Fitting a nanobody to the loops of a translation initiation inhibitor

A protein surface built mostly from loops poses an awkward chemical problem. Its exposed polar groups already have good partners in water, and a binder has to compensate for displacing that water while fitting an irregular shape. Here a nanobody faced such a site on a translation initiation inhibitor from Alphaproteobacteria. All structures and binding outcomes below were computed rather than measured.

The target sequence: MDDASPYKNQFLESLTVPPGTDLLMLSGVTPPIIDATVPDDTVAAYGDTETQTRGVLKDIAATLAKRGFAMKDVVKMQAFLVGDPAKGGKADFPAFSKAYLEFFGTSQNPNIPVRTRAQVTSLVWPGWLVEIEVIAAKRR

The starting nanobody: QLQLVESGGGLVQAGGSLRLSCTASGSTYTAGWFRQGPGKEREFVAVIIVLLGKTYYVDSVKGRFTISRDNAKNTLYLQMNSLKSEDTAVYYCAARSLSEPETLYWGKGTRVTVSS

Folding the sequences together gives this model.
Amino acid sequence: MDDASPYKNQFLESLTVPPGTDLLMLSGVTPPIIDATVPDDTVAAYGDTETQTRGVLKDIAATLAKRGFAMKDVVKMQAFLVGDPAKGGKADFPAFSKAYLEFFGTSQNPNIPVRTRAQVTSLVWPGWLVEIEVIAAKRR
Amino acid sequence: QLQLVESGGGLVQAGGSLRLSCTASGSTYTAGWFRQGPGKEREFVAVIIVLLGKTYYVDSVKGRFTISRDNAKNTLYLQMNSLKSEDTAVYYCAARSLSEPETLYWGKGTRVTVSS
Repeated sequence: MDDASPYKNQFLESLTVPPGTDLLMLSGVTPPIIDATVPDDTVAAYGDTETQTRGVLKDIAATLAKRGFAMKDVVKMQAFLVGDPAKGGKADFPAFSKAYLEFFGTSQNPNIPVRTRAQVTSLVWPGWLVEIEVIAAKRR
Repeated sequence: QLQLVESGGGLVQAGGSLRLSCTASGSTYTAGWFRQGPGKEREFVAVIIVLLGKTYYVDSVKGRFTISRDNAKNTLYLQMNSLKSEDTAVYYCAARSLSEPETLYWGKGTRVTVSS
């Protein structure tokens, strides 16, 4: 048992989903535009990693709500990050965490999912620094 | 030089609908609608990334407005439903071409007035 892990409050090692649970799997969610006056294939159109992460998570919450789920029901997350040219081409994992912790492990949502994060070379569209896929589970 | 011609504006009762059109003189890869209400700055309404078909909306019009595009006709549409008095504005079409991606071209605008 190692409660001294720097990530102990951010994600679970494992989670069991019992029988009689509805599963909702989302396709990866990509960042919304924040500035439509700049070219849409630039980072500036979508913002930095923190801004993109917050926008993606907000859109995930909205999508879940349309299907009768909530962020508290998220059991698994996979996040793909792209290196930020302004950060020497490195993925800004601390900025991701700042936005992530606004939605998970909070007083309004104390739940945290199992999680994988990875830096990838690129996403489908230039300027996207973050794409997040979730699975939600809710007892019937 | 990309030229944009808007049409479809007019006077409509609250709760009504209008469809705006914008025809471009050439191919575009990003196209959208902006609006400027009385005494306000021009604001984003909707945009489509033509190559992806992905759309974005300002929160105040989500669920009421739909942007779409006919690539064969180089024509951008904005279907506006459930119109409210706060939607009253001059609506501008804006677009970029692949040959000049840093230049945002604007139409002259079409006036939409929503009466209560």

Residues are numbered sequentially along each chain, not by an antibody scheme. Each variant was made from the current lead and compared with it. The starting nanobody, the first to hold that role, had no reliably modelled position on the target.

The first variant combined L51S and L52S, and predicted affinity decreased. Two greasy binder leucines became small polar serines, which may have removed useful nonpolar surface, though neither design docked convincingly.

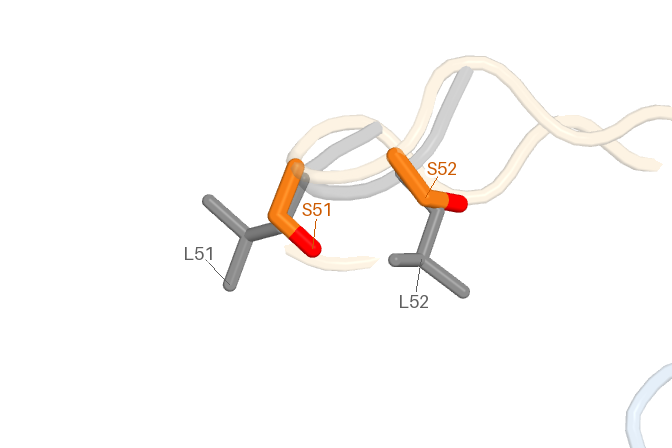
L51S and L52S, with old side chains in gray and new in orange; target residues, blue in other close-ups, are too distant to be drawn. Only one of the repeated predictions is pictured each time, with dashes for its possible hydrogen bonds; the description keeps to bonds found in a majority of the models.

T30H was expected to give a weaker binder. It replaced the nanobody's small threonine with an imidazole ring, and there were no trustworthy contacts to explain the result.

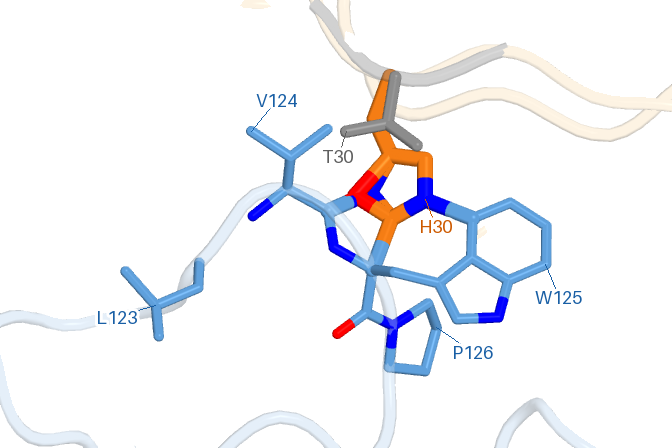
The binder's T30H near target residues L123, V124, W125 and P126.

With T30R, predicted binding was also reduced. A long, positively charged side chain at this binder position left the docking unresolved.

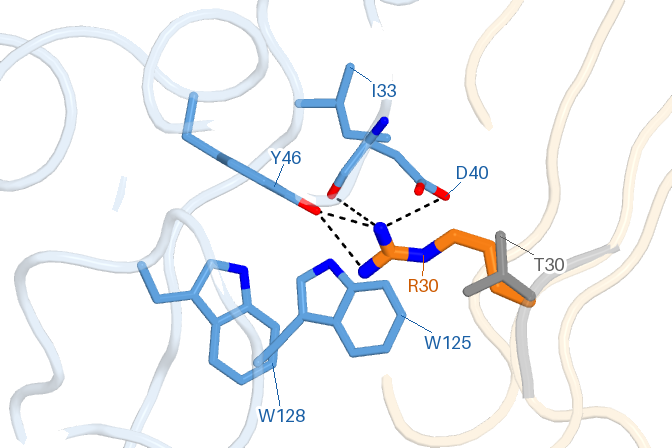
The binder's T30R with target residues I33, D40, Y46, W125 and W128.

Pairing T30S with R96K lowered predicted affinity. Both changes were conservative, keeping a hydroxyl and a positive charge respectively, but their effects could not be separated.

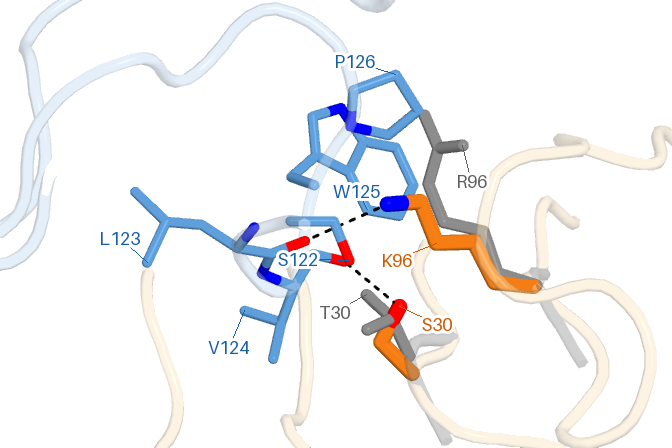
T30S and R96K with the target stretch from S122 to P126.

R96L was predicted to be damaging. It traded the binder's charged, hydrogen-bonding arginine for a hydrocarbon side chain, in a complex too uncertain to show what was lost.

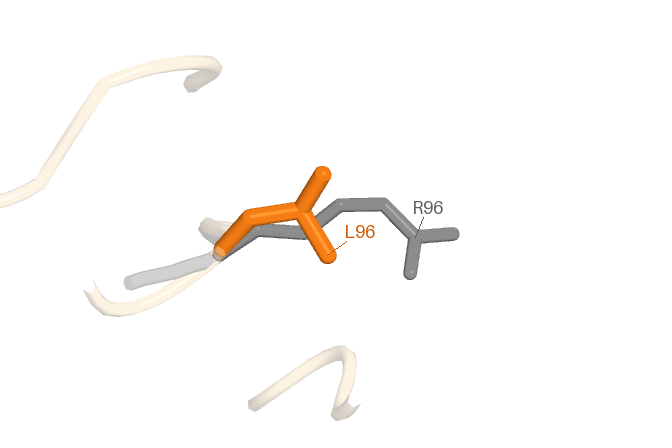
R96L, with no target residue close enough to be drawn.

E102D left predicted binding essentially unchanged. The binder's side chain became shorter but stayed negative, the placement remained doubtful, and the change was not kept.

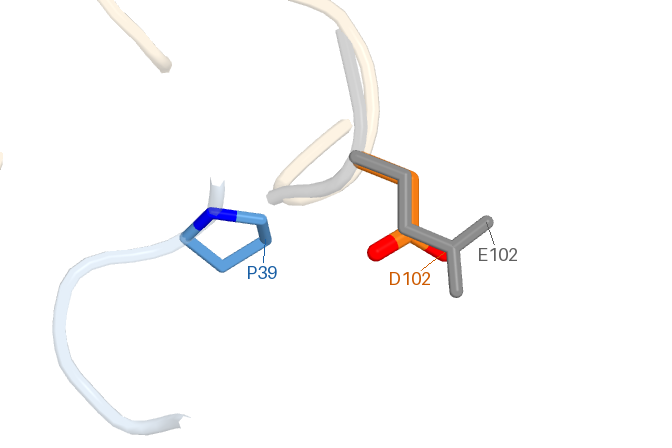
E102D beside the target's P39.

For T30N, predicted affinity was lower. Asparagine thus joined histidine and arginine in falling short of the binder's threonine, hinting at a preference for its compact shape, although no dependable structure backed this up.

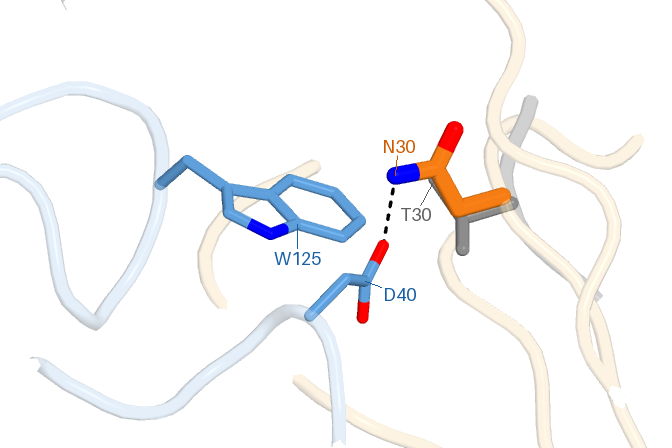
The binder's T30N with target residues D40 and W125.

The variant carrying L52F and R96D was expected to be a weaker binder. It enlarged a nonpolar side chain and reversed a charge, and either could have been responsible.

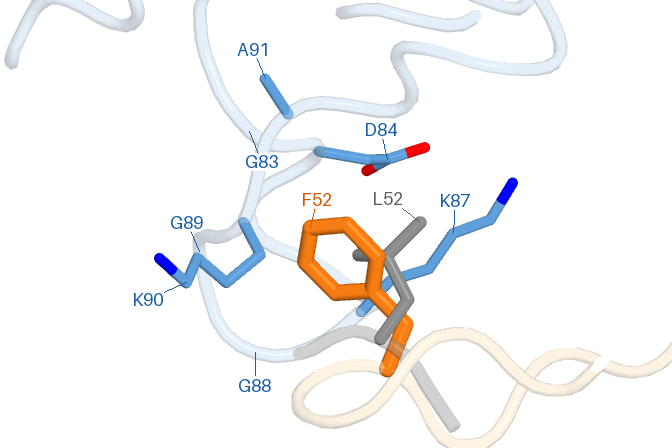
L52F near target residues G83, D84 and K87 through A91.

V47I decreased predicted affinity. Isoleucine added just one carbon to the binder's valine, and the unsettled docking offered no explanation.

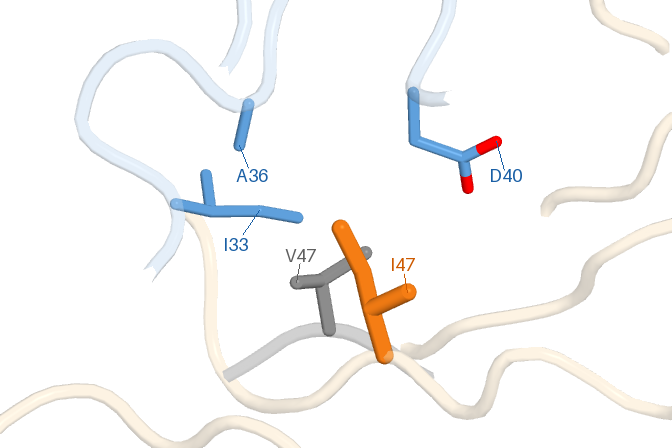
V47I with target residues I33, A36 and D40.

Together, Y29W and K54L were predicted to be damaging. A larger aromatic ring and the loss of a positive charge again produced no credible complex, so the starting nanobody remained the current lead.

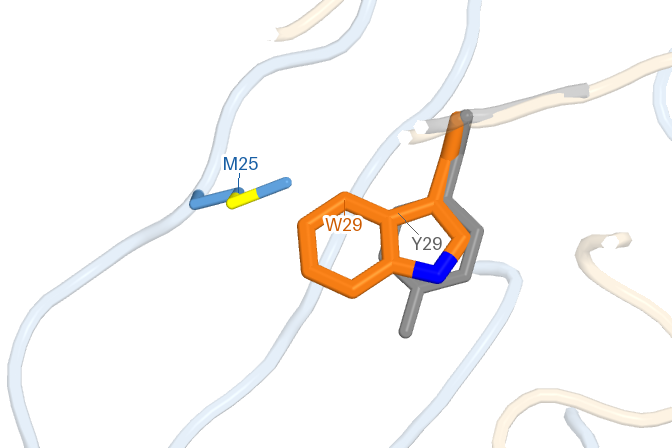
Y29W near the target's M25.

Y29R increased predicted affinity greatly. The nanobody now took up a well-defined position, in which its R29 formed salt bridges with the target's D40 and D41. Neutral tyrosine cannot balance two neighboring carboxylates, so arginine's positive charge probably supplied an anchor on this acidic loop. The variant became the current lead.

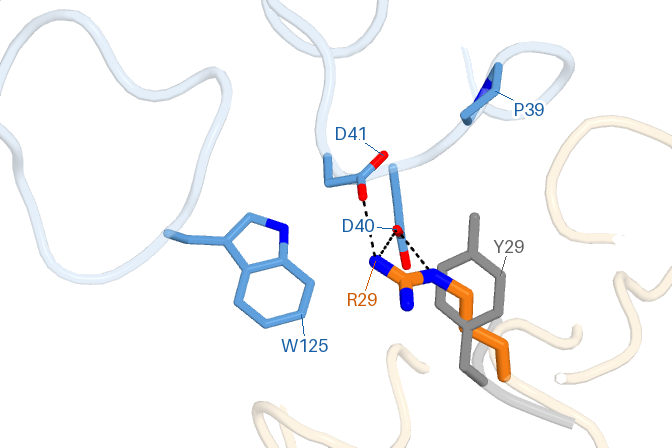
Y29R with target residues P39, D40, D41 and W125.

On that background, R96N reduced predicted binding. The binder's R96 had donated a hydrogen bond to the backbone of target T37 and rested against V38 and P39. Asparagine kept no consistent contact with the target. It can donate hydrogen bonds too, but was probably too short to reach the loop.

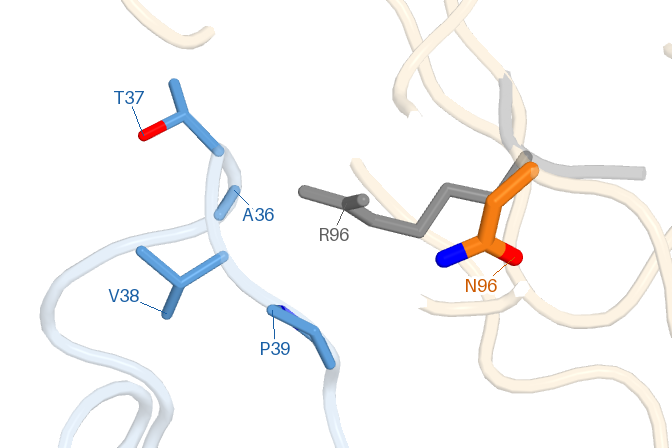
R96N with target residues A36, T37, V38 and P39.

With L52W and P101I, predicted affinity was far lower. The binder's L52 had nestled against target W125 and W128, while its P101 only grazed target P39. After the changes, the nanobody could no longer be placed reliably. A bulky indole may have crowded the two target tryptophans, but losing proline could also have altered the binder's loop.

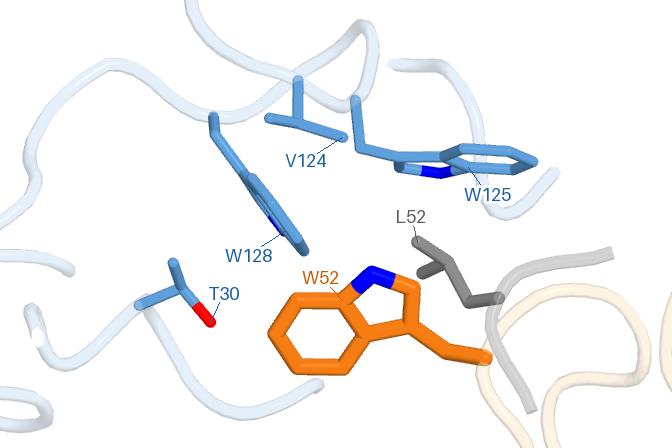
L52W with target residues T30, V124, W125 and W128.

Combining L51F and L52D was predicted to be severely damaging. Both binder leucines had lain against target W125, with L52 also meeting W128, and the variant lost its defined binding position. Burying aspartate's charge against aromatic rings is a plausible cause, though the larger phenylalanine may have contributed.

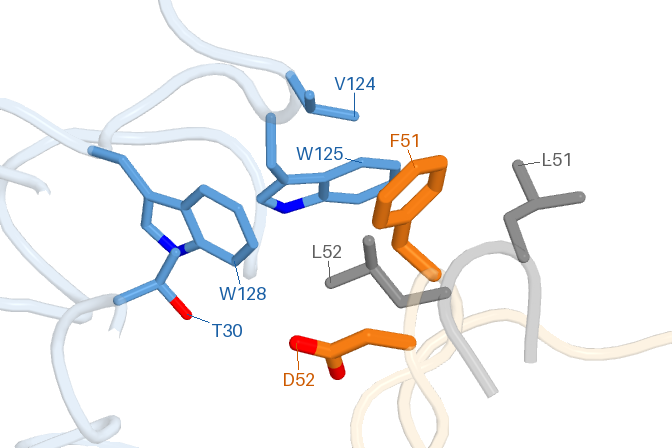
L51F and L52D with target residues T30, V124, W125 and W128.

V47W was expected to make a much stronger binder. Valine had only brushed the target's I33, whereas tryptophan pressed against A36 and formed a hydrogen bond with D40. Indole offers a broad nonpolar face and an NH donor at a longer reach, which may explain why it helped where isoleucine, tried on the starting nanobody, had not.

The surrounding interface shifted too. Binder T30 gained contact with target W125, and binder F44 with target I33. Binder R29 settled against target D41 and gave up its salt bridge to D40, while binder F34 and I49 lost their respective contacts with target A36 and D40. The benefit may therefore reflect this whole rearrangement. The current lead now carried Y29R and V47W.

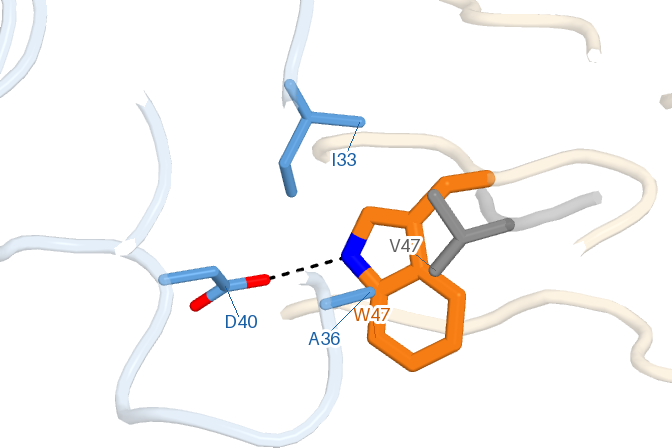
V47W with target residues I33, A36 and D40.

R96N was tried again in this setting, and predicted affinity decreased sharply. By now the binder's R96 was hydrogen bonding to the backbone of target A36, T37 and V38 and forming a salt bridge with D40. With asparagine, no convincing complex remained. The penalty was larger than before, probably because the arginine had more interactions to lose.

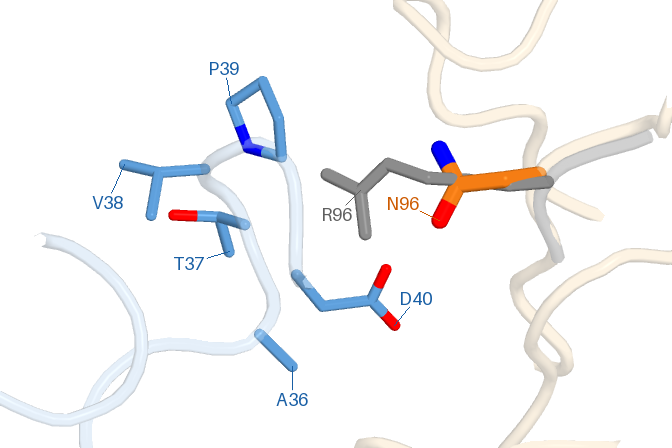
R96N with the target loop from A36 to D40.

The pair K54R and E102R was predicted to be advantageous. The binder's K54 had made a hydrogen bond to the target's T30. Arginine kept that bond, added others to the backbone of target T30 and P31, and leaned against W128, as its flat, donor-rich guanidinium group is suited to do.

Binder E102 had only skimmed target P39, whereas R102 lay against P39 and D41 and formed a salt bridge with D41. Replacing a negative charge with a positive one beside an acidic loop makes chemical sense, but neither change was tested alone, so the credit belongs to the pair. Both were carried into the current lead.

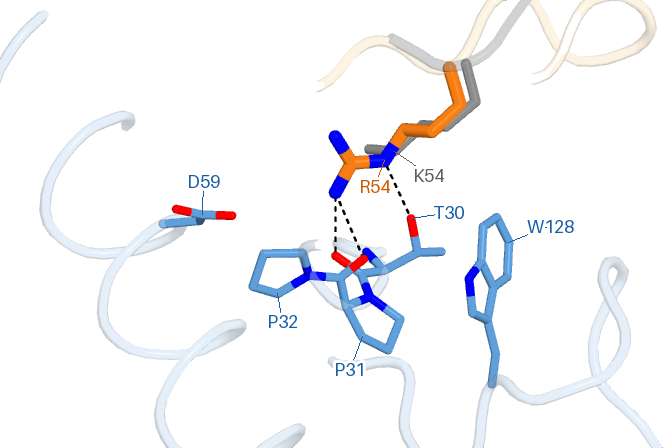
K54R with target residues T30, P31, P32, D59 and W128.

W47K greatly reduced predicted binding. The binder's tryptophan had contacted target A36 and hydrogen bonded to D40, and with lysine the docking became uncertain. A positive charge near D40 was evidently not enough, suggesting that the rigid, broad ring mattered here.

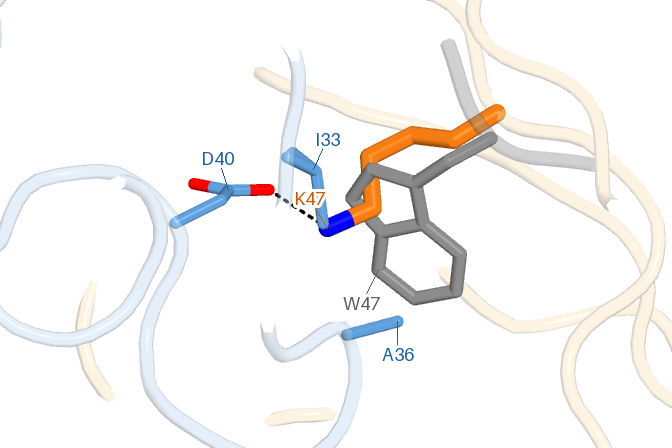
W47K with target residues I33, A36 and D40.

The best design overall carried Y29R, V47W, K54R and E102R. Its predicted affinity was far higher than that of the starting nanobody, and its interface was modelled with confidence.

Its sequence: QLQLVESGGGLVQAGGSLRLSCTASGSTRTAGWFRQGPGKEREFVAWIIVLLGRTYYVDSVKGRFTISRDNAKNTLYLQMNSLKSEDTAVYYCAARSLSEPRTLYWGKGTRVTVSS

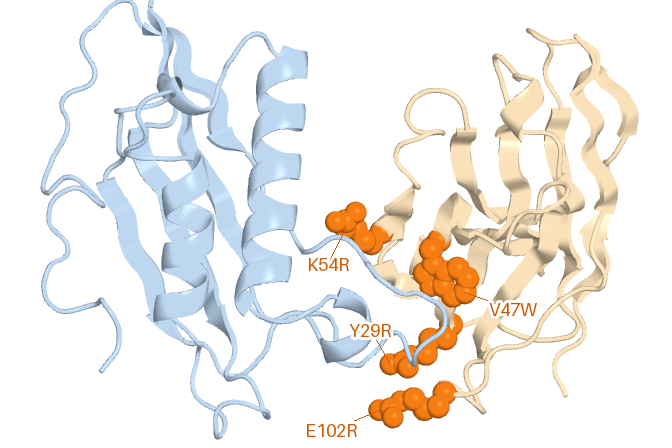
The final complex, with the target in pale blue, the binder in pale orange and the side chains from Y29R, V47W, K54R and E102R as orange spheres.

The predictions favor a binder that meets the target's loop from A36 to D41 with long, positive side chains and hydrogen-bond donors. In the final model, binder R29 and R102 paired with target D41, while binder R96 engaged D40 and the loop's backbone. Binder position 47 did best with tryptophan, which combined packing with a hydrogen bond. Arginine at binder position 54 reached the backbone of target T30 and P31, although its predicted benefit was seen only together with R102.

Around the target's V124, W125 and W128, the predictions favor keeping medium-sized nonpolar side chains, with binder L52 touching all three and I49 meeting W125. The binder's compact T30 linked the two regions by contacting both D40 and W125. Binder F34, F44, Y56 and L104 added packing along the target stretch from P32 to T37, but were never varied.

The predictions argue against replacing the binder's T30, shortening or neutralizing R96, or exchanging the ring of W47 for a flexible charge. They also caution against polar or bulkier replacements for L51 and L52, though that evidence came only from combined changes.